The target was the sulfur carrier protein ThiS from Fodinibius.

Target sequence: MKLIVNGEQVKTETDTLEQLLHTFELEDAEKGVAVAVNDAVVTKDKWPDYQLDEQDRVEIIRATQGG

Starting antibody Fv, numbered sequentially along each chain: VH: QVQLQESGPGLVKPSETLSLTCTVSGGSISEDFNYWGWIRQPPGKGLEWIGSIDNRGTTYYNPSLKSRVTISVDTSKNQFSLKMNSMTAADTAVYYCAREDFIVFDDPDPQLSILFPYWGQGTLVTVSS VL: QSALTQPPSVSGAPGQRVAISCTGSSANVGAGYIVHWYQQLPRTAPKLLIYGNNRRSSGVPDRFSGSQSGTSASLVITGLQPEDEADYFCQSSRISTRTVVFGTGTKVTVL

Computed backbone of the complex, before any changes:
């Protein structure tokens, strides 16, 4: 499928958000990583079950926990 | 600690192109998932975000300026740059570079926000005949 | 992009309380988006003062506080001191568009 990840088009065979994040060498949700898909923040506990769709916009960001 | 310093000409003629460079020290532009930004302040007025860039050259621009702005990165020099075409007197301002950070809050719904914890000193650019 | 609306100036005597409003639309502050505040001393760059609506940056005295309700955010300075004379800016953002908007700015004058 084709996705837009941090503003760049990416071709991937991955189906879930967690699988996609592994391909970016994020070490299985390392501390300090936040992810949004199509304007919605996806919390870490939901990454394994989050199904990606064609042309989803994924923002992978280092973020400080604000509370 | 990250430090940023703007460099470039302080005087630009009308219709010409502004070119500024921000040099980053105490941190690396090649680090993924962080952004670096340009912000300007006309004399006596507020702050205006111009745009942001990451180490791979991915950019986001203020829609009101997008047509004449280009931001670029040179990771080998640890620098990022601003070019703004077709300068007018209304573009006279102090131009800042800054590190763009993200912060997440776990209110009832999770929310990401953008903020700027580190700024350069600013450089005044005057557009004058 | 529309700037967030702030009063152009507020003033107070030393020791008094001043408040600065930051008003947006239902598409930013009114939608519950996070607001940050910056202090800009004369001829210096802005400095992050309050983040996440109400959290003080390191080294910021507790006489500075922030809040958000509805379409508006507020910065409050109690026990106003001469060194608080500066310009203050609010700022919000929207992740979906990666866009940033600043307030129009407020000059605080200490009488």
């Amino acid at each position: 499928m084709k996705l837009i990840v941090n503003g760049e088009q990416v071709k991937t065979e991955t189906d879930t958000l967690e699988q996609l994040l592994h391909t970016f060498e994020l070490e299985d949700a390392e501390k300090g990583v936040a992810v949004a898909v199509n304007d919605a923040v996806v919390t870490k506990d939901k990454w394994p079950d989050y199904q990606l769709d064609e042309q989803d916009r994924v923002e992978i960001i280092r973020a400080t926990q604000g509370g | 600690q990250v430090q940023l310093q703007e460099s470039g000409p302080g005087l630009v003629k009308p219709s010409e192109t502004l070119s500024l460079t921000c040099t980053v020290s105490g941190g690396s532009i090649s680090e993924d998932f962080n952004y670096w930004g340009w912000i300007r302040q006309p004399p006596g007025k507020g702050l205006e975000w111009i745009g942001s860039i990451d180490n791979r050259g991915t950019t986001y621009y203020n829609p009101s300026l997008k047509s004449r702005v280009t931001i670029s990165v040179d990771t080998s020099k640890n620098q990022f740059s601003l070019k703004m075409n077709s300068m007018t007197a209304a573009d006279t301002a102090v131009y800042y570079c800054a590190r763009e950070d993200f912060i997440v809050f776990d209110d009832p719904d999770p929310q990401l926000s953008i903020l700027f914890p580190y700024w350069g000193q600013g450089t005044l650019v005057t557009v004058s005949s | 992009q529309s700037a967030l609306t702030q009063p152009p100036s507020v003033s107070g005597a030393p020791g008094q309380r001043v408040a600065i409003s930051c008003t947006g639309s239902s598409a930013n502050v009114g939608a519950g988006y996070i607001v940050h505040w910056y202090q800009q001393l004369p001829r210096t760059a802005p400095k992050l003062l309050i983040y996440g609506n109400n959290r003080r940056s390191s080294g910021v005295p507790d006489r500075f506080s922030g809040s958000q309700s509805g379409t508006s955010a507020s910065l409050v300075i109690t026990g106003l001191q001469p060194e608080d004379e500066a310009d203050y800016f609010c700022q919000s953002s929207r992740i979906s568009t990666r866009t940033v908007v600043f307030g129009t700015g407020t000059k605080v004058t200490v009488l």

All structures, and every gain, loss or lack of effect described here, were computed rather than measured.

## Trial 1: VH Asp106Asn

In CDR-H3 of the starting design, the first parent, VH Asp106 hydrogen-bonded to target Gln65 and, backbone to backbone, to Gly67. The change to Asn was predicted to be tolerated, and the parent was kept. The amide only grazed those two residues, suggesting that neither the charge nor these bonds were essential.

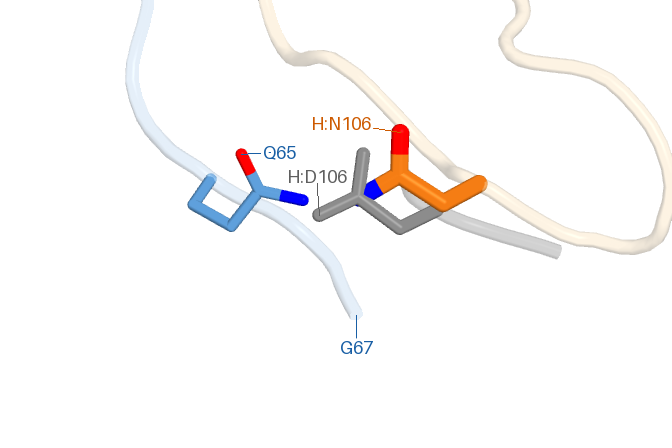
VH Asp106Asn beside target Gln65 and Gly67, with the old side chain gray, the new one orange and target residues blue. Here and below, any dashes link polar atoms that lie close in one sampled model; the discussion ignores those that don't recur across predictions.

## Trial 2: VH Asp54Tyr

VH Asp54, in CDR-H2, had no steady contact with the target. The Tyr variant outperformed in silico and became the parent. Tyr lay against target Asn6 and hydrogen-bonded to it, probably because its ring spanned a gap that Asp could not. VH Phe33, Tyr35 and Arg56 also gained contacts with target Arg62, Glu59 and Glu8, respectively.

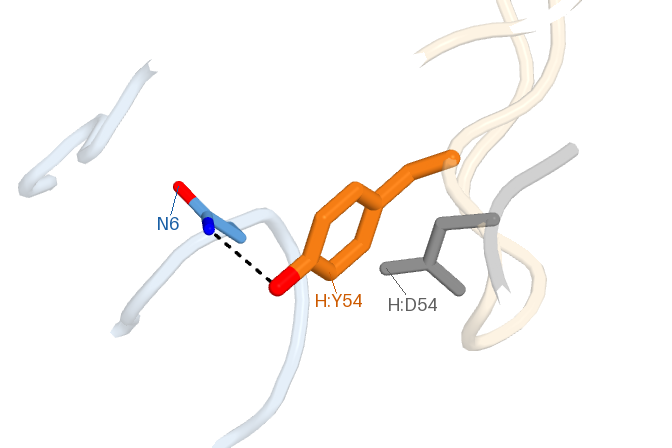
VH Asp54Tyr beside target Asn6.

## Trial 3: VH Tyr54Lys/Phe102Leu/Asp106Trp

VH Tyr54 engaged target Asn6. In CDR-H3, VH Phe102 covered target Ile61 and Ala63 and paired its backbone with Thr64, while VH Asp106 met target Thr43, Gln65 and Gly67. Predicted binding was about unchanged, so the parent stayed. Lys still rested on target Asn6, Leu touched only Glu59 and Ile61, and Trp covered Ala34, Val41 and Gln65. Gains and losses may have cancelled.

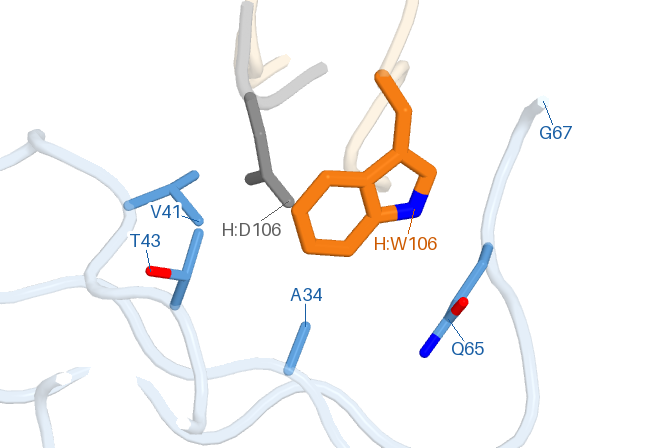
VH Asp106Trp near target Ala34, Val41 and Gln65, with the old binder laid onto the new pose.

## Trial 4: VH Tyr54Asn

VH Tyr54, the partner of target Asn6, was changed to Asn. The variant was inferior by the score and was dropped. Asn scarcely reached that partner, and VH Arg56 lost its packing against target Glu8. Like Asp, it was probably too short to fill the space that Tyr and Lys could reach.

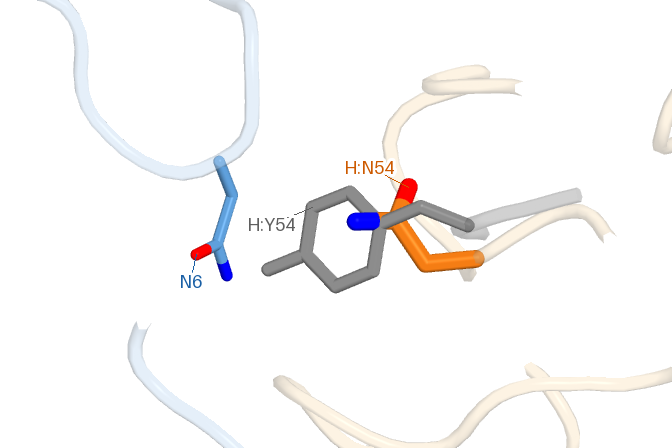
VH Tyr54Asn beside target Asn6.

## Trial 5: VL Ile95Phe

VL Ile95, in CDR-L3, made no lasting target contact. With Phe, predicted binding was much stronger, and this design became the parent. The ring settled against target Ala36, Asp39 and Ile61. It likely buried a partly hydrophobic patch beyond the reach of the smaller Ile.

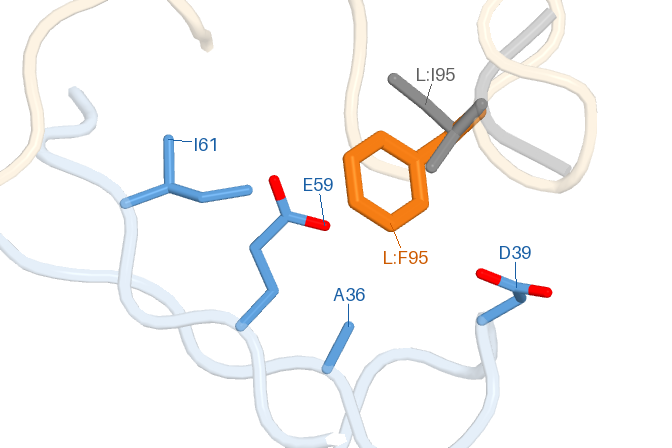
VL Ile95Phe among target Ala36, Asp39, Glu59 and Ile61.

## Trial 6: VH Phe102Ile

VH Phe102 lay over target Ile61 and Ala63, with a backbone hydrogen bond to Thr64. The change to Ile was computed to be strongly unfavorable and was discarded. Ile retained only target Ile61, and VH Phe33 lost its backbone bond to target Arg62. A broad, flat ring apparently suited this surface better than a compact, branched side chain.

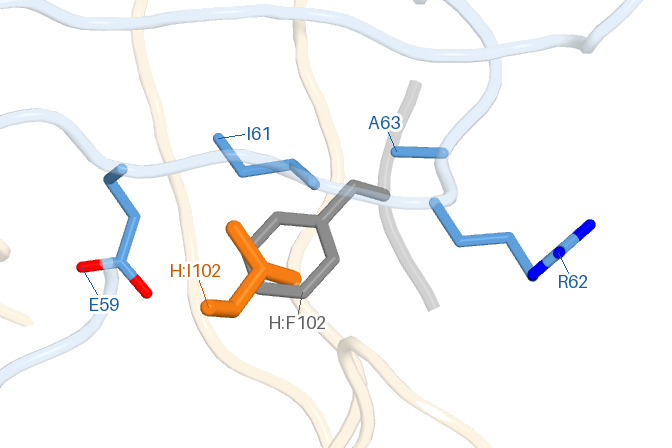
VH Phe102Ile near target Ile61, Arg62 and Ala63.

## Trial 7: VH Asp32Glu/Val104Ile, VL Thr97Pro

VH Asp32, in CDR-H1, brushed target Arg62, and VL Thr97, in CDR-L3, had no stable contact. VH Val104 touched target Ala34 and Gln65 and paired its backbone with Thr64 and Gly66. The combination was superior by the score and became the parent. Contacts at all three positions stayed the same, while VH Tyr54 lost its hydrogen bond to target Asn6. The contacts did not explain the gain.

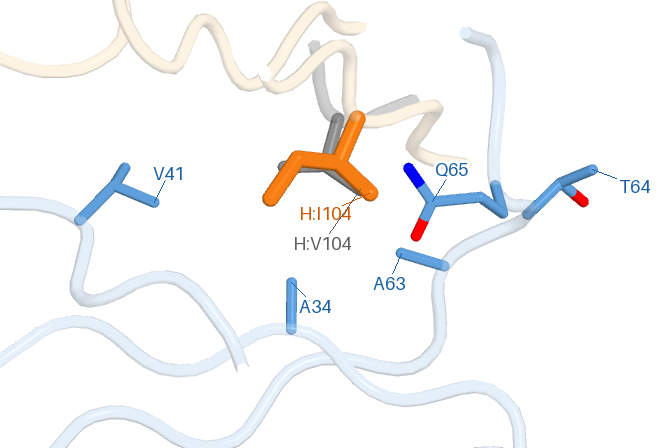
VH Val104Ile near target Ala34, Thr64 and Gln65.

## Trial 8: VH Tyr35Asn/Ile104Leu/Pro110Gly

VH Tyr35, in CDR-H1, hydrogen-bonded to target Glu59 and touched Ile61. VH Ile104 met target Ala34 and Gln65, and VH Pro110 rested on target Val41 and Thr43. The changes were computed to be neutral and were not adopted. Asn lost contact and Gly nearly did, while Leu kept target Ala34 and both backbone bonds. Why these losses cost so little was unclear.

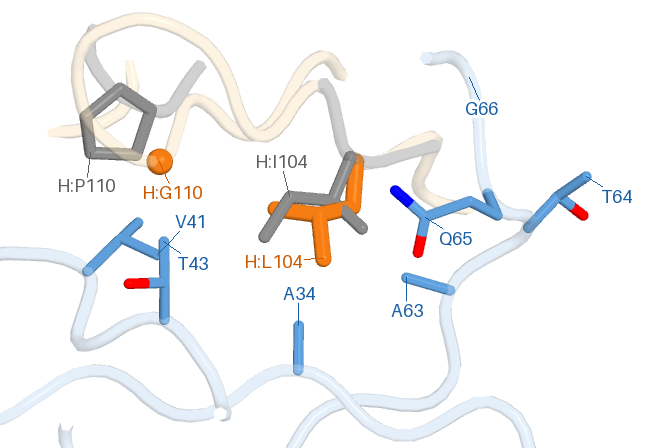
VH Ile104Leu/Pro110Gly near target Ala34, Val41, Thr43 and Gln65.

## Trial 9: VH Phe102Leu/Ile104Leu/Asp106Leu

These three CDR-H3 residues ran along the target's C-terminal stretch, from Ile61 to Gly67, and also touched its Ala34 and Thr43. The triple-Leu variant underperformed in silico, leaving the parent in place. Their backbone hydrogen bonds survived, but their other contacts shrank to target Ile61 alone, and the salt bridge from VH Arg56 to target Glu8 disappeared. Backbone pairing seemed unable to make up for poorer side-chain fit.

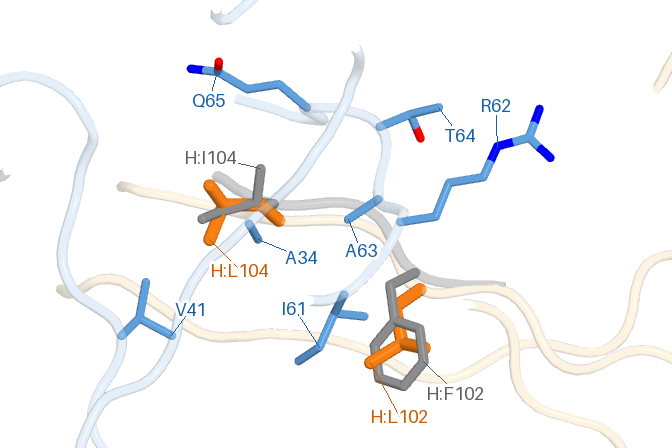
VH Phe102Leu/Ile104Leu near target Ala34, Ile61, Ala63 and Gln65.

## Trial 10: VH Phe33Ile, VL Arg55Lys/Arg98Phe

VH Phe33, in CDR-H1, nestled among target Leu26, Ile60, Ile61 and Arg62. VL Arg55, in CDR-L2, bonded to the target backbone at Gln65 and Gly66, and VL Arg98, in CDR-L3, formed a salt bridge with target Glu59. The set was predicted to be severely damaging and was rejected. Ile lost target Leu26 and Ile60, Lys held only Gly66, and the new Phe found no steady partner. Reduced hydrophobic burial and the missing charge pair were both plausible causes, but could not be separated.

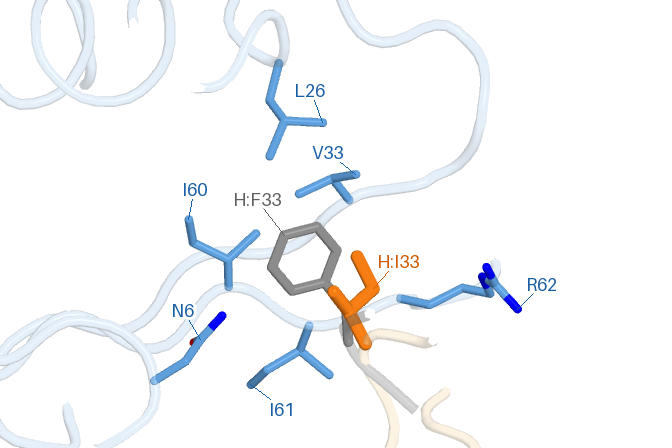
VH Phe33Ile near target Leu26, Ile60, Ile61 and Arg62.

## Trial 11: VH Asn34Ser/Ile104Gln, VL Arg55Ser

VH Asn34, in CDR-H1, skimmed target Arg62, VH Ile104 touched target Ala34 and Gln65, and VL Arg55 held target Gln65 and Gly66. Together the changes were predicted to be advantageous and were carried forward. Neither Ser made steady contact. Gln lay against target Val41, kept the backbone pairing with Thr64 and Gly66, and added a bond from its backbone to Gln65. That fit may have helped, though no change was isolated, and the VL Arg55 contacts appeared dispensable.

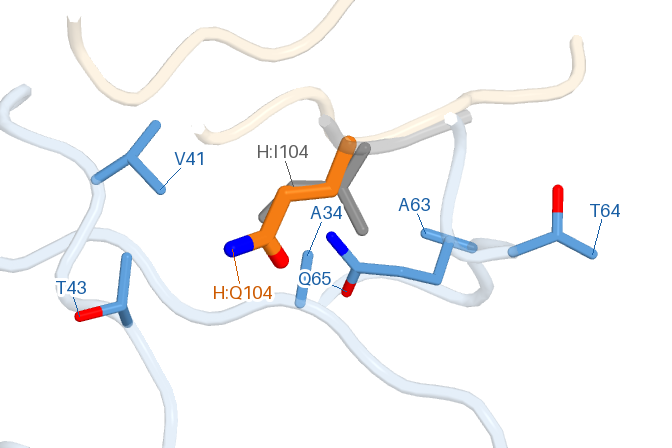
VH Ile104Gln near target Ala34, Val41, Thr64 and Gln65.

## Trial 12: VH Tyr35Asp

VH Tyr35 bonded to target Glu59 and leaned on Ile61. With Asp, predicted binding was weaker, and the parent was retained. Both contacts vanished. Asn had also lost them within the neutral set of trial 8, so the penalty may have come from placing a negative charge near target Glu59.

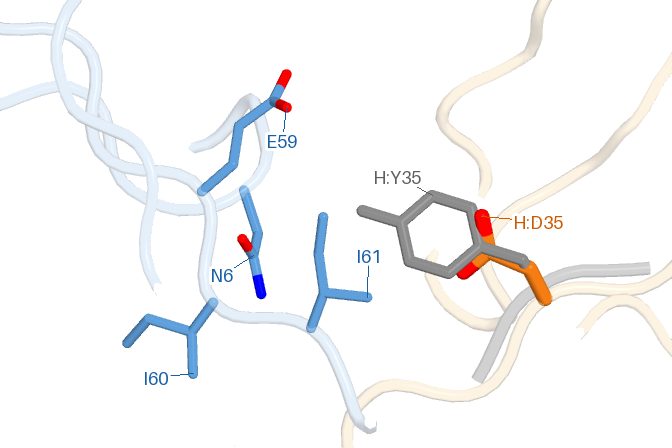
VH Tyr35Asp near target Glu59 and Ile61.

## Trial 13: VH Phe33Pro

Besides packing against target Leu26 and Ile60 through Arg62, VH Phe33 shared a backbone hydrogen bond with target Arg62. Pro was computed to be unfavorable and was not kept. It made only glancing contact with target Ile60 and Arg62. Lacking both an aromatic ring and a backbone NH, it probably could replace neither interaction.

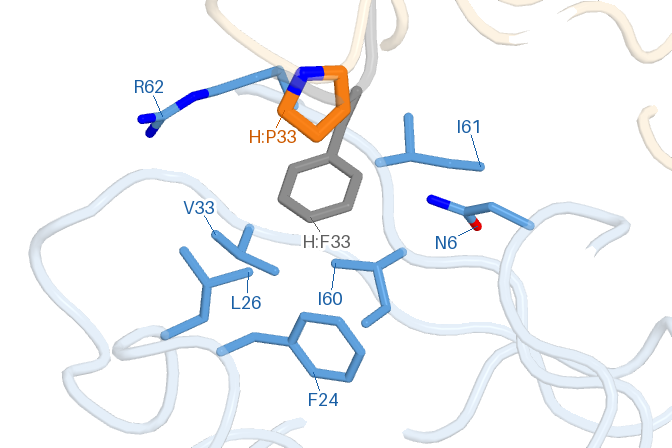
VH Phe33Pro near target Leu26, Ile60, Ile61 and Arg62.

## Trial 14: VH Arg56His/Phe102Ala/Phe105His

VH Arg56, in CDR-H2, formed a salt bridge with target Glu8. VH Phe102 covered target Ile61 and Ala63, and VH Phe105 lay on target Gly66. The variant was far inferior by the score and was set aside. Both His residues were almost out of contact, and Ala lost target Ala63 despite keeping Ile61 and gaining a backbone bond to Arg62. Losing the ring at VH 102 probably contributed, given trial 6, but the other changes may have too.

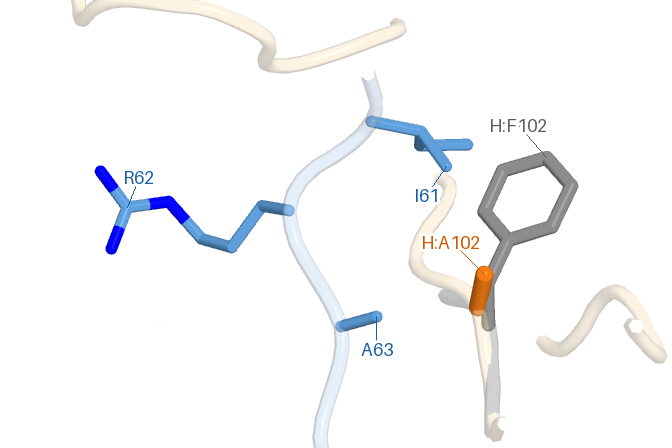
VH Phe102Ala near target Ile61, Arg62 and Ala63.

## Trial 15: VL Asn53Asp

VL Asn53, in CDR-L2, had no persistent target contact. The Asp variant roughly matched the parent in silico and did not replace it. Asp found no partner either, so the position likely lay outside the working interface.

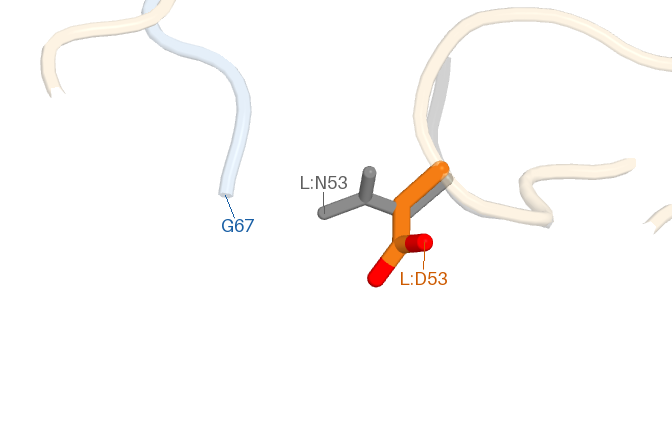
VL Asn53Asp with target Gly67.

## Best design and what the predictions favored

The best design came from trial 11, and its predicted binding was far stronger than that of the start, with a confidently modelled interface. It carried VH Asp32Glu/Asn34Ser/Asp54Tyr/Val104Gln and VL Arg55Ser/Ile95Phe/Thr97Pro.

Final sequence: VH: QVQLQESGPGLVKPSETLSLTCTVSGGSISEEFSYWGWIRQPPGKGLEWIGSIYNRGTTYYNPSLKSRVTISVDTSKNQFSLKMNSMTAADTAVYYCAREDFIQFDDPDPQLSILFPYWGQGTLVTVSS VL: QSALTQPPSVSGAPGQRVAISCTGSSANVGAGYIVHWYQQLPRTAPKLLIYGNNSRSSGVPDRFSGSQSGTSASLVITGLQPEDEADYFCQSSRFSPRTVVFGTGTKVTVL

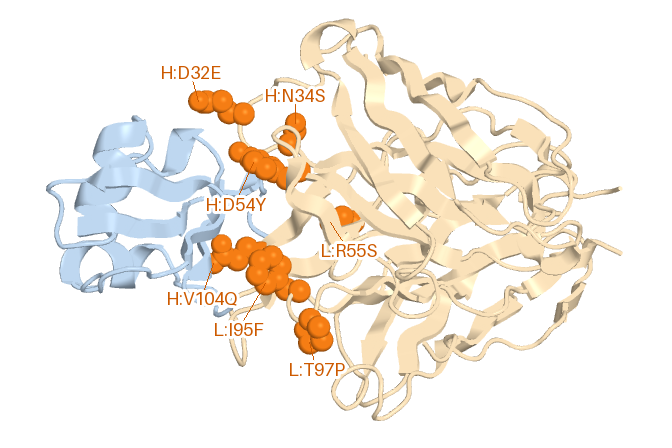
The final complex, with the target pale blue, the binder pale orange and side chains that differ from the start as orange spheres.

The predictions favored an aromatic cluster around target Ile61, formed by VH Phe33, Tyr35 and Phe102 with VL Phe95, and a long side chain such as Tyr at VH 54 to reach target Asn6. Both gains traceable to single changes put a ring where the old residue had made no steady contact.

Around this core, the best model paired opposite charges: VH Glu31 with target Arg62, VH Arg56 with target Glu8, and VL Arg98 with target Glu59, although none was tested alone. CDR-H3 held the target's tail through backbone bonds to Thr64 and Gly66, which persisted with Val, Ile, Leu or Gln at VH 104. VH 106, VL 53 and VL 55 also allowed some variety.

The predictions argued against removing the ring at VH 102, and against Pro at VH 33, short polar residues at VH 54 and an acid at VH 35, near target Glu59.